# A nanobody against bacterial DNA primase, swap by swap

The target, bacterial DNA primase (possibly just one domain): MKNFDNNFIQRIKDSLPIEQVIGAYVPLKKKGRSFWACCPFHQEKTPSFSVSPDKGFYHCFGCNESGDIVSFVEKNG

The starting nanobody, numbered sequentially along the chain: QVQLQESGGGLVQAGGSLRLSCAASGSTVSDNVMTWYRQAPGKQREWVATMDEDLVIHYASSVEGRFTLSRDNAKNTVYLQMNSLKPEDTAVYYCNLLRGMTQYWGQGTQVTVSS

Predicted structure:
Amino acid sequence: MKNFDNNFIQRIKDSLPIEQVIGAYVPLKKKGRSFWACCPFHQEKTPSFSVSPDKGFYHCFGCNESGDIVSFVEKNG
Amino acid sequence: QVQLQESGGGLVQAGGSLRLSCAASGSTVSDNVMTWYRQAPGKQREWVATMDEDLVIHYASSVEGRFTLSRDNAKNTVYLQMNSLKPEDTAVYYCNLLRGMTQYWGQGTQVTVSS
Repeated sequence: MKNFDNNFIQRIKDSLPIEQVIGAYVPLKKKGRSFWACCPFHQEKTPSFSVSPDKGFYHCFGCNESGDIVSFVEKNG
Repeated sequence: QVQLQESGGGLVQAGGSLRLSCAASGSTVSDNVMTWYRQAPGKQREWVATMDEDLVIHYASSVEGRFTLSRDNAKNTVYLQMNSLKPEDTAVYYCNLLRGMTQYWGQGTQVTVSS
């Protein structure tokens, strides 16, 4: 689902925790206030993919992919 | 404007130690995610270690147990203590500050480990 209107996009951002959405795609483990996993955008053995519920962003330190909940769904949906 | 200044690089024999520093201005290290990367000649930049605002620290498997990330909030500085250095640790080491999705980079400091 790629071309959404602004009201739908805002409802996703307001309604769904980013870690819950991303957790449906990758097995997240909580580390402090953040969640970590191996990145879904590149192959790796060491977890370098981070999800921040407080900031509403993900960031992979291994490949530098980052974005919000909508960006993640667009790249994996 | 955020600026990062690395220091502490140099030439060291294998098995030796170095401590790198990254002094920040224009933003605070305690409010942001701080990361070290390294890049050896002819290779892609490699993640080394990350410290978040909660002091949760993550290391790449290649350095875990040998490198220690810490910070000094009063000096607005992060440190990378590198022990048991190997020739394969030779690289330019870069400090990175992640604020939201925006990354800020230092100029890098050269670390050379001789056998």

All structures and effects on binding described here were predicted by computer, not measured.

## Round 1: G100M

The status of G100M was unchanged predicted affinity relative to the running best, here the starting design. Gly100, in the nanobody's CDR3 loop, only grazed target Phe57. Methionine packed against both Phe57 and Lys55, but the added contact brought no clear benefit, and glycine stayed.

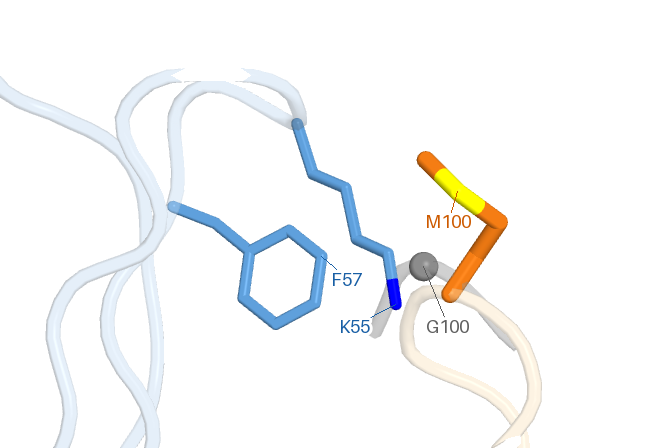
G100M beside target Lys55 and Phe57, with the old side chain gray, the new one orange and target residues blue. Each close-up shows one of several predicted models, with close polar atoms joined by dashes; only those that persist from model to model count as bonds in the text.

## Round 2: T35F

T35F against the running best was a tie in predicted binding. In CDR1, Thr35 brushed target Phe61, whereas phenylalanine packed against it. Several nanobody residues already touched that ring, so another may have added little. Threonine remained.

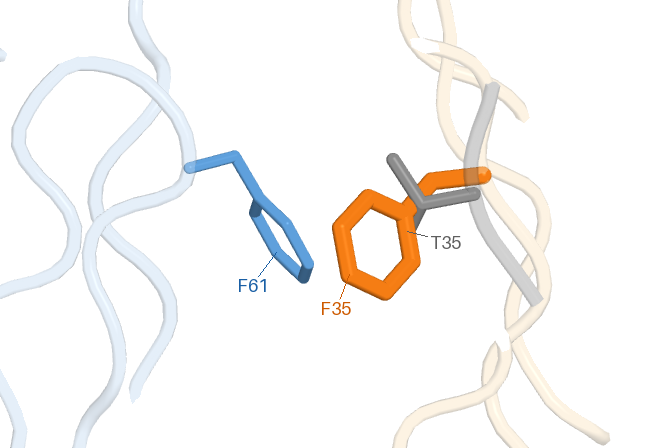
T35F beside target Phe61.

## Round 3: R99K

According to the model, R99K likely had no effect on binding. Neither positive side chain made lasting contact with the target from this CDR3 position, which fits the result. Arginine stayed.

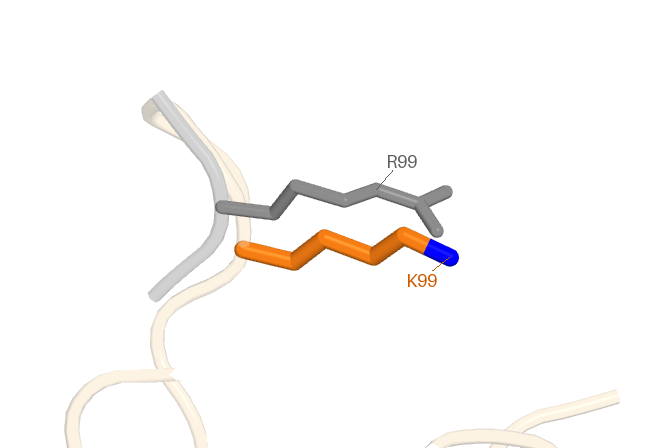
R99K, with no target residue close enough to draw.

## Round 4: G100V

With G100V, the nanobody was predicted to grip the target about as well as before. Valine turned glycine's glancing touch on target Phe57 into packing. As with methionine, filling this space was tolerated but unrewarded, and the swap was dropped.

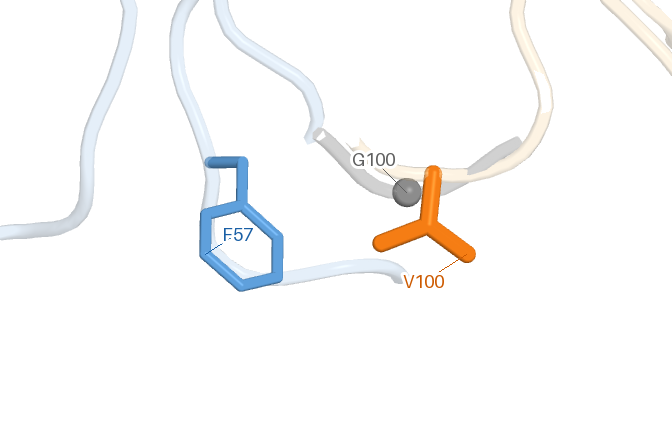
G100V beside target Phe57.

## Round 5: D54E

Predicted affinity held level after D54E. Asp54, in CDR2, packed against target Arg33 and formed a salt bridge with it. The longer glutamate did both, although nanobody Thr50 lost contact with target Trp36. Keeping the negative charge probably preserved what mattered. Aspartate remained.

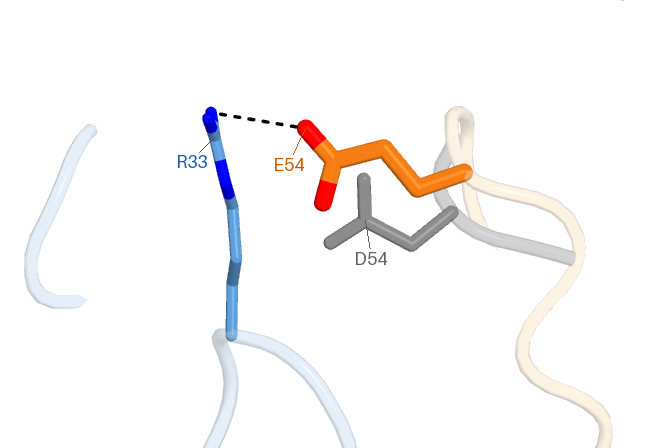
D54E beside target Arg33.

## Round 6: M101R

Between M101R and the running best, the predicted advantage went to the variant. Met101, in CDR3, had packed against target Phe57 and Gly67. Arginine kept only the Phe57 contact, while nanobody Ser61 gained a backbone hydrogen bond with target Thr46.

Arginine can lie along an aromatic ring and attract acidic neighbors, such as target Asp68. No salt bridge appeared, however, so this explanation is tentative. M101R was carried forward.

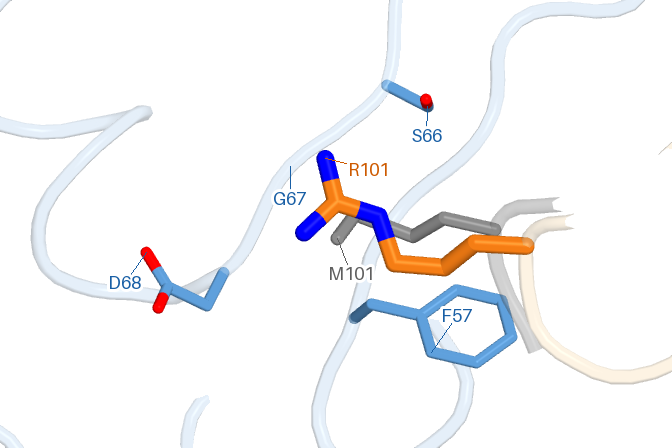
M101R beside target Phe57, Ser66, Gly67 and Asp68.

## Round 7: V33I and L98I

The model indicated that V33I and L98I together likely weakened binding. In CDR1, isoleucine packed against target Phe61 just as Val33 had. In CDR3, Leu98 had touched target His59 and Phe61, but isoleucine reached only His59.

Isoleucine branches nearer the backbone and may have fitted less well, though neither swap can be blamed alone. The nanobody's Trp47 and Ser61 also lost contacts with target Thr46. Both swaps were discarded.

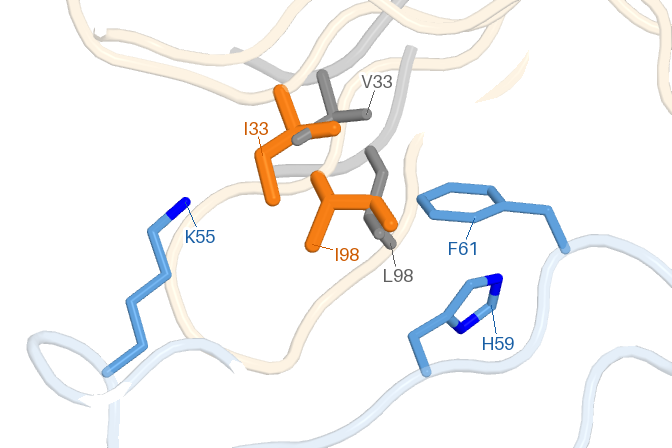
V33I and L98I near target Lys55, His59 and Phe61.

## Round 8: R101N

With R101N, the nanobody was expected to hold the target less tightly. Arg101 had packed against target Phe57, which the short, neutral asparagine scarcely reached. Lost length, lost charge or both could account for the decline. New contacts from nanobody Trp47 and His58 to target Trp36 did not compensate, and arginine stayed.

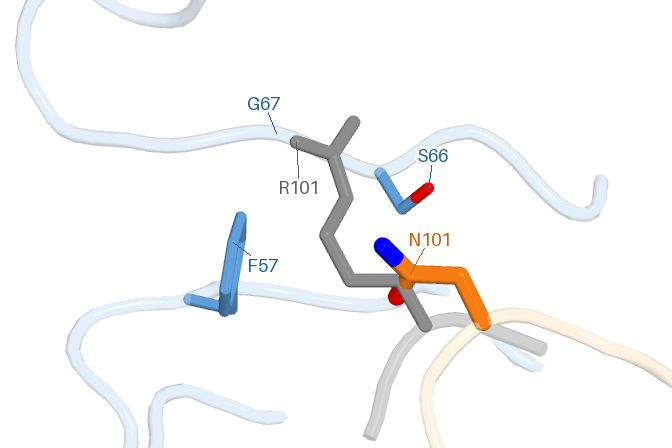
R101N beside target Phe57, Ser66 and Gly67.

## Round 9: D54W

Predicted affinity fell with D54W. In the running best, nanobody Asp54 packed against target Gly32 and Arg33, hydrogen-bonded to the Arg33 backbone and formed a salt bridge with its side chain. Tryptophan kept only the packing against Arg33. A large ring seemed a poor substitute for those polar interactions, and it was not adopted.

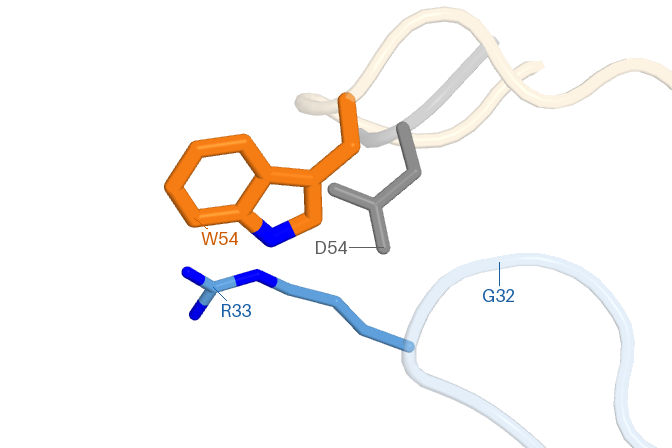
D54W beside target Gly32 and Arg33.

## Round 10: L98S

Against L98S, the running best held a large advantage in predicted binding. Leu98 had rested on target His59 and Phe61. With small, polar serine there, the model could not place the nanobody reliably, leaving no new contacts to interpret. This single swap suggests that hydrophobic bulk at 98 anchors the interface. Leucine stayed.

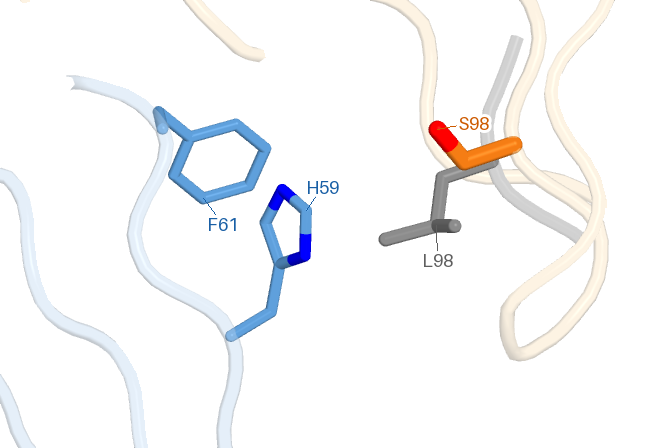
L98S with target His59 and Phe61.

## Round 11: Y59F and R101Y

By the model's account, Y59F with R101Y likely diminished binding. Removing the hydroxyl from Tyr59, in CDR2, ended its faint contact with target Thr46. Tyr101 kept arginine's packing against target Phe57, added Ser66 and Gly67, and hydrogen-bonded to the Asp68 backbone.

A broader footprint thus did not guarantee a better design. Losing arginine's charge may have mattered, but the two swaps cannot be separated. Neither was kept.

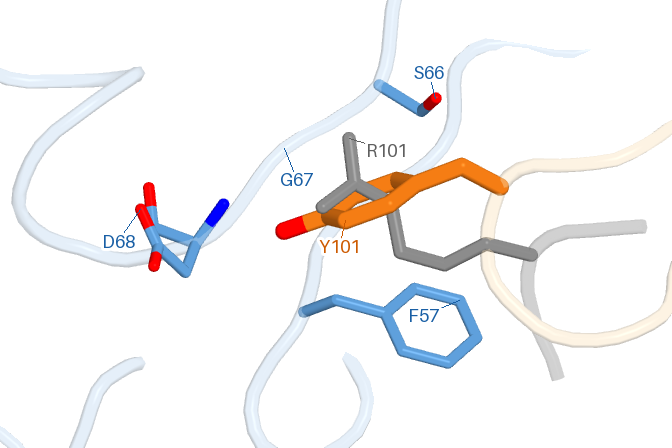
R101Y beside target Phe57, Ser66, Gly67 and Asp68.

## Round 12: D54N

With D54N, the nanobody's predicted grip loosened. Asparagine resembles aspartate in size but has no charge. It still packed against target Arg33, yet lost the salt bridge, the backbone hydrogen bond and the Gly32 contact. Since glutamate had been tolerated and both neutral replacements fared worse, charge was probably the key property. Aspartate stayed.

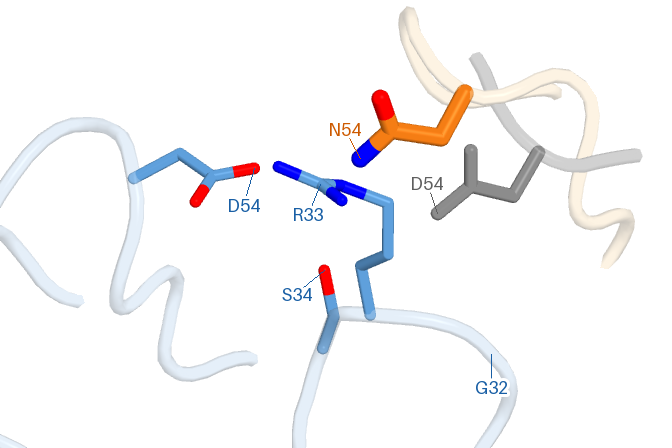
The nanobody's D54N swap near target Gly32, Arg33, Ser34 and the target's own Asp54.

## Round 13: T35M and Q103T

Predicted affinity dropped sharply after T35M and Q103T. Thr35 had only grazed target Phe61, while Gln103, in CDR3, had hydrogen-bonded to target Asn64. The variant gave no trustworthy bound arrangement.

The shorter threonine may have been unable to reach Asn64, and position 35 had earlier tolerated bulky phenylalanine. That casts suspicion on Q103T without isolating it. Both swaps were dropped.

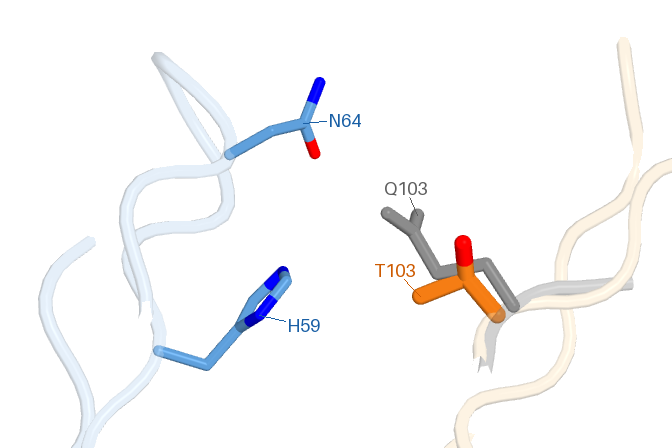
Q103T with target His59 and Asn64.

## Round 14: Y59H and L98F

Y59H with L98F drew level with the running best in predicted binding. The nanobody's new His59 brushed target Thr46, as tyrosine had. Phe98 kept leucine's contact with target His59 but traded Phe61 for Phe57.

Elsewhere, nanobody Arg101 gained a hydrogen bond to the backbone of target Lys55, while Tyr37 lost one to the backbone of target Phe61. Gains and losses may have balanced, with phenylalanine supplying the bulk that serine lacked. The running best was unchanged.

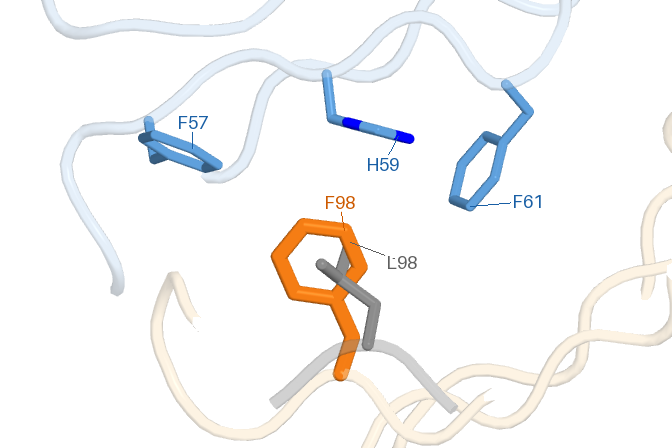
L98F beside target Phe57, His59 and Phe61.

## Round 15: G100M

This time, the model said, G100M likely enhanced binding. Methionine again replaced glycine's light touch with packing against target Lys55 and Phe57. Nanobody Val56 also gained contact with target Trp36, while Trp47 and Ser61 lost contacts with target Thr46.

The only sequence difference from round 1 was the neighboring Arg101. The two side chains may work together around Phe57, although methionine's own contacts do not explain the different result. G100M was carried forward.

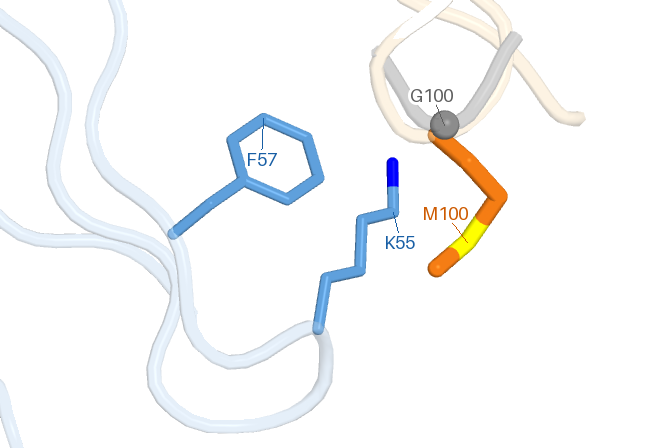
G100M beside target Lys55 and Phe57.

## Round 16: V33S and R99E

With V33S and R99E, the nanobody was predicted to grip the target better. Ser33 packed against target Phe61 as valine had, and Glu99, like arginine, made no lasting target contact. The contacts therefore leave the gain unexplained. Reversing the charge at 99 might suit this lysine-rich target, but neither swap was tested alone. Both were kept.

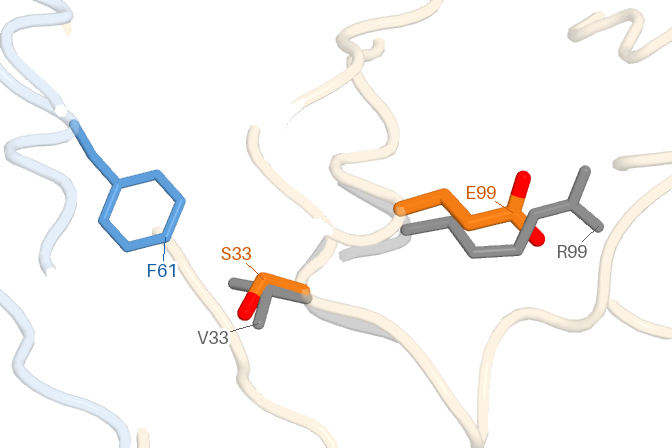
V33S and R99E, shown with target Phe61.

## What this target wants from a binder

The best design overall combined V33S, R99E, G100M and M101R. Its predicted binding was far better than the starting nanobody's, with moderate confidence in the modelled interface.

Its sequence: QVQLQESGGGLVQAGGSLRLSCAASGSTVSDNSMTWYRQAPGKQREWVATMDEDLVIHYASSVEGRFTLSRDNAKNTVYLQMNSLKPEDTAVYYCNLLEMRTQYWGQGTQVTVSS

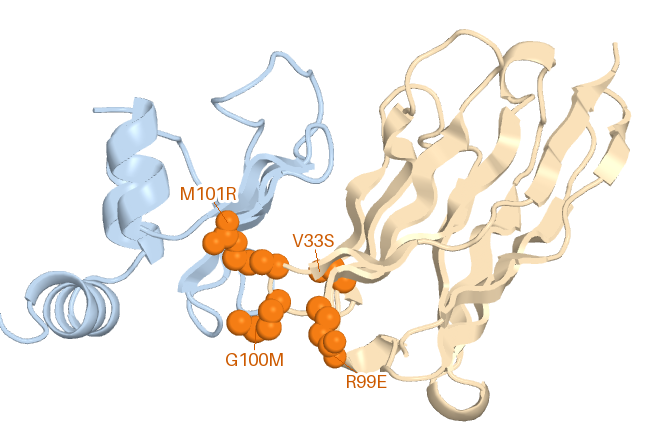
The final complex, with the target pale blue, the nanobody pale orange and side chains that differ from the start as orange spheres.

The predictions favor a binder that covers the target's aromatic residues. The nanobody's Ser33, Tyr37, Trp47, Thr50 and Leu98 gathered around target Phe61, while its Asp52, Val56 and His58 met target Trp36. Of these positions, only 33 and 98 were varied. Position 98 appears to need hydrophobic bulk against target His59: leucine served, and phenylalanine was tolerated within a pair of swaps. At target Phe57, the predictions favor a long, positive arginine at nanobody position 101, with methionine at 100 helping once that arginine is present.

Among the polar contacts, they favor an acidic side chain at nanobody position 54, facing target Arg33. Nanobody Glu53 formed another salt bridge, with target Lys55, but was never varied. Gln103 seems worth keeping for its hydrogen bond to target Asn64, and Ser33 and Glu99 are supported only as a pair.

The predictions argue against a small polar residue at 98, a neutral one at 54 and asparagine at 101. They also give no support to adding bulk or contacts for their own sake.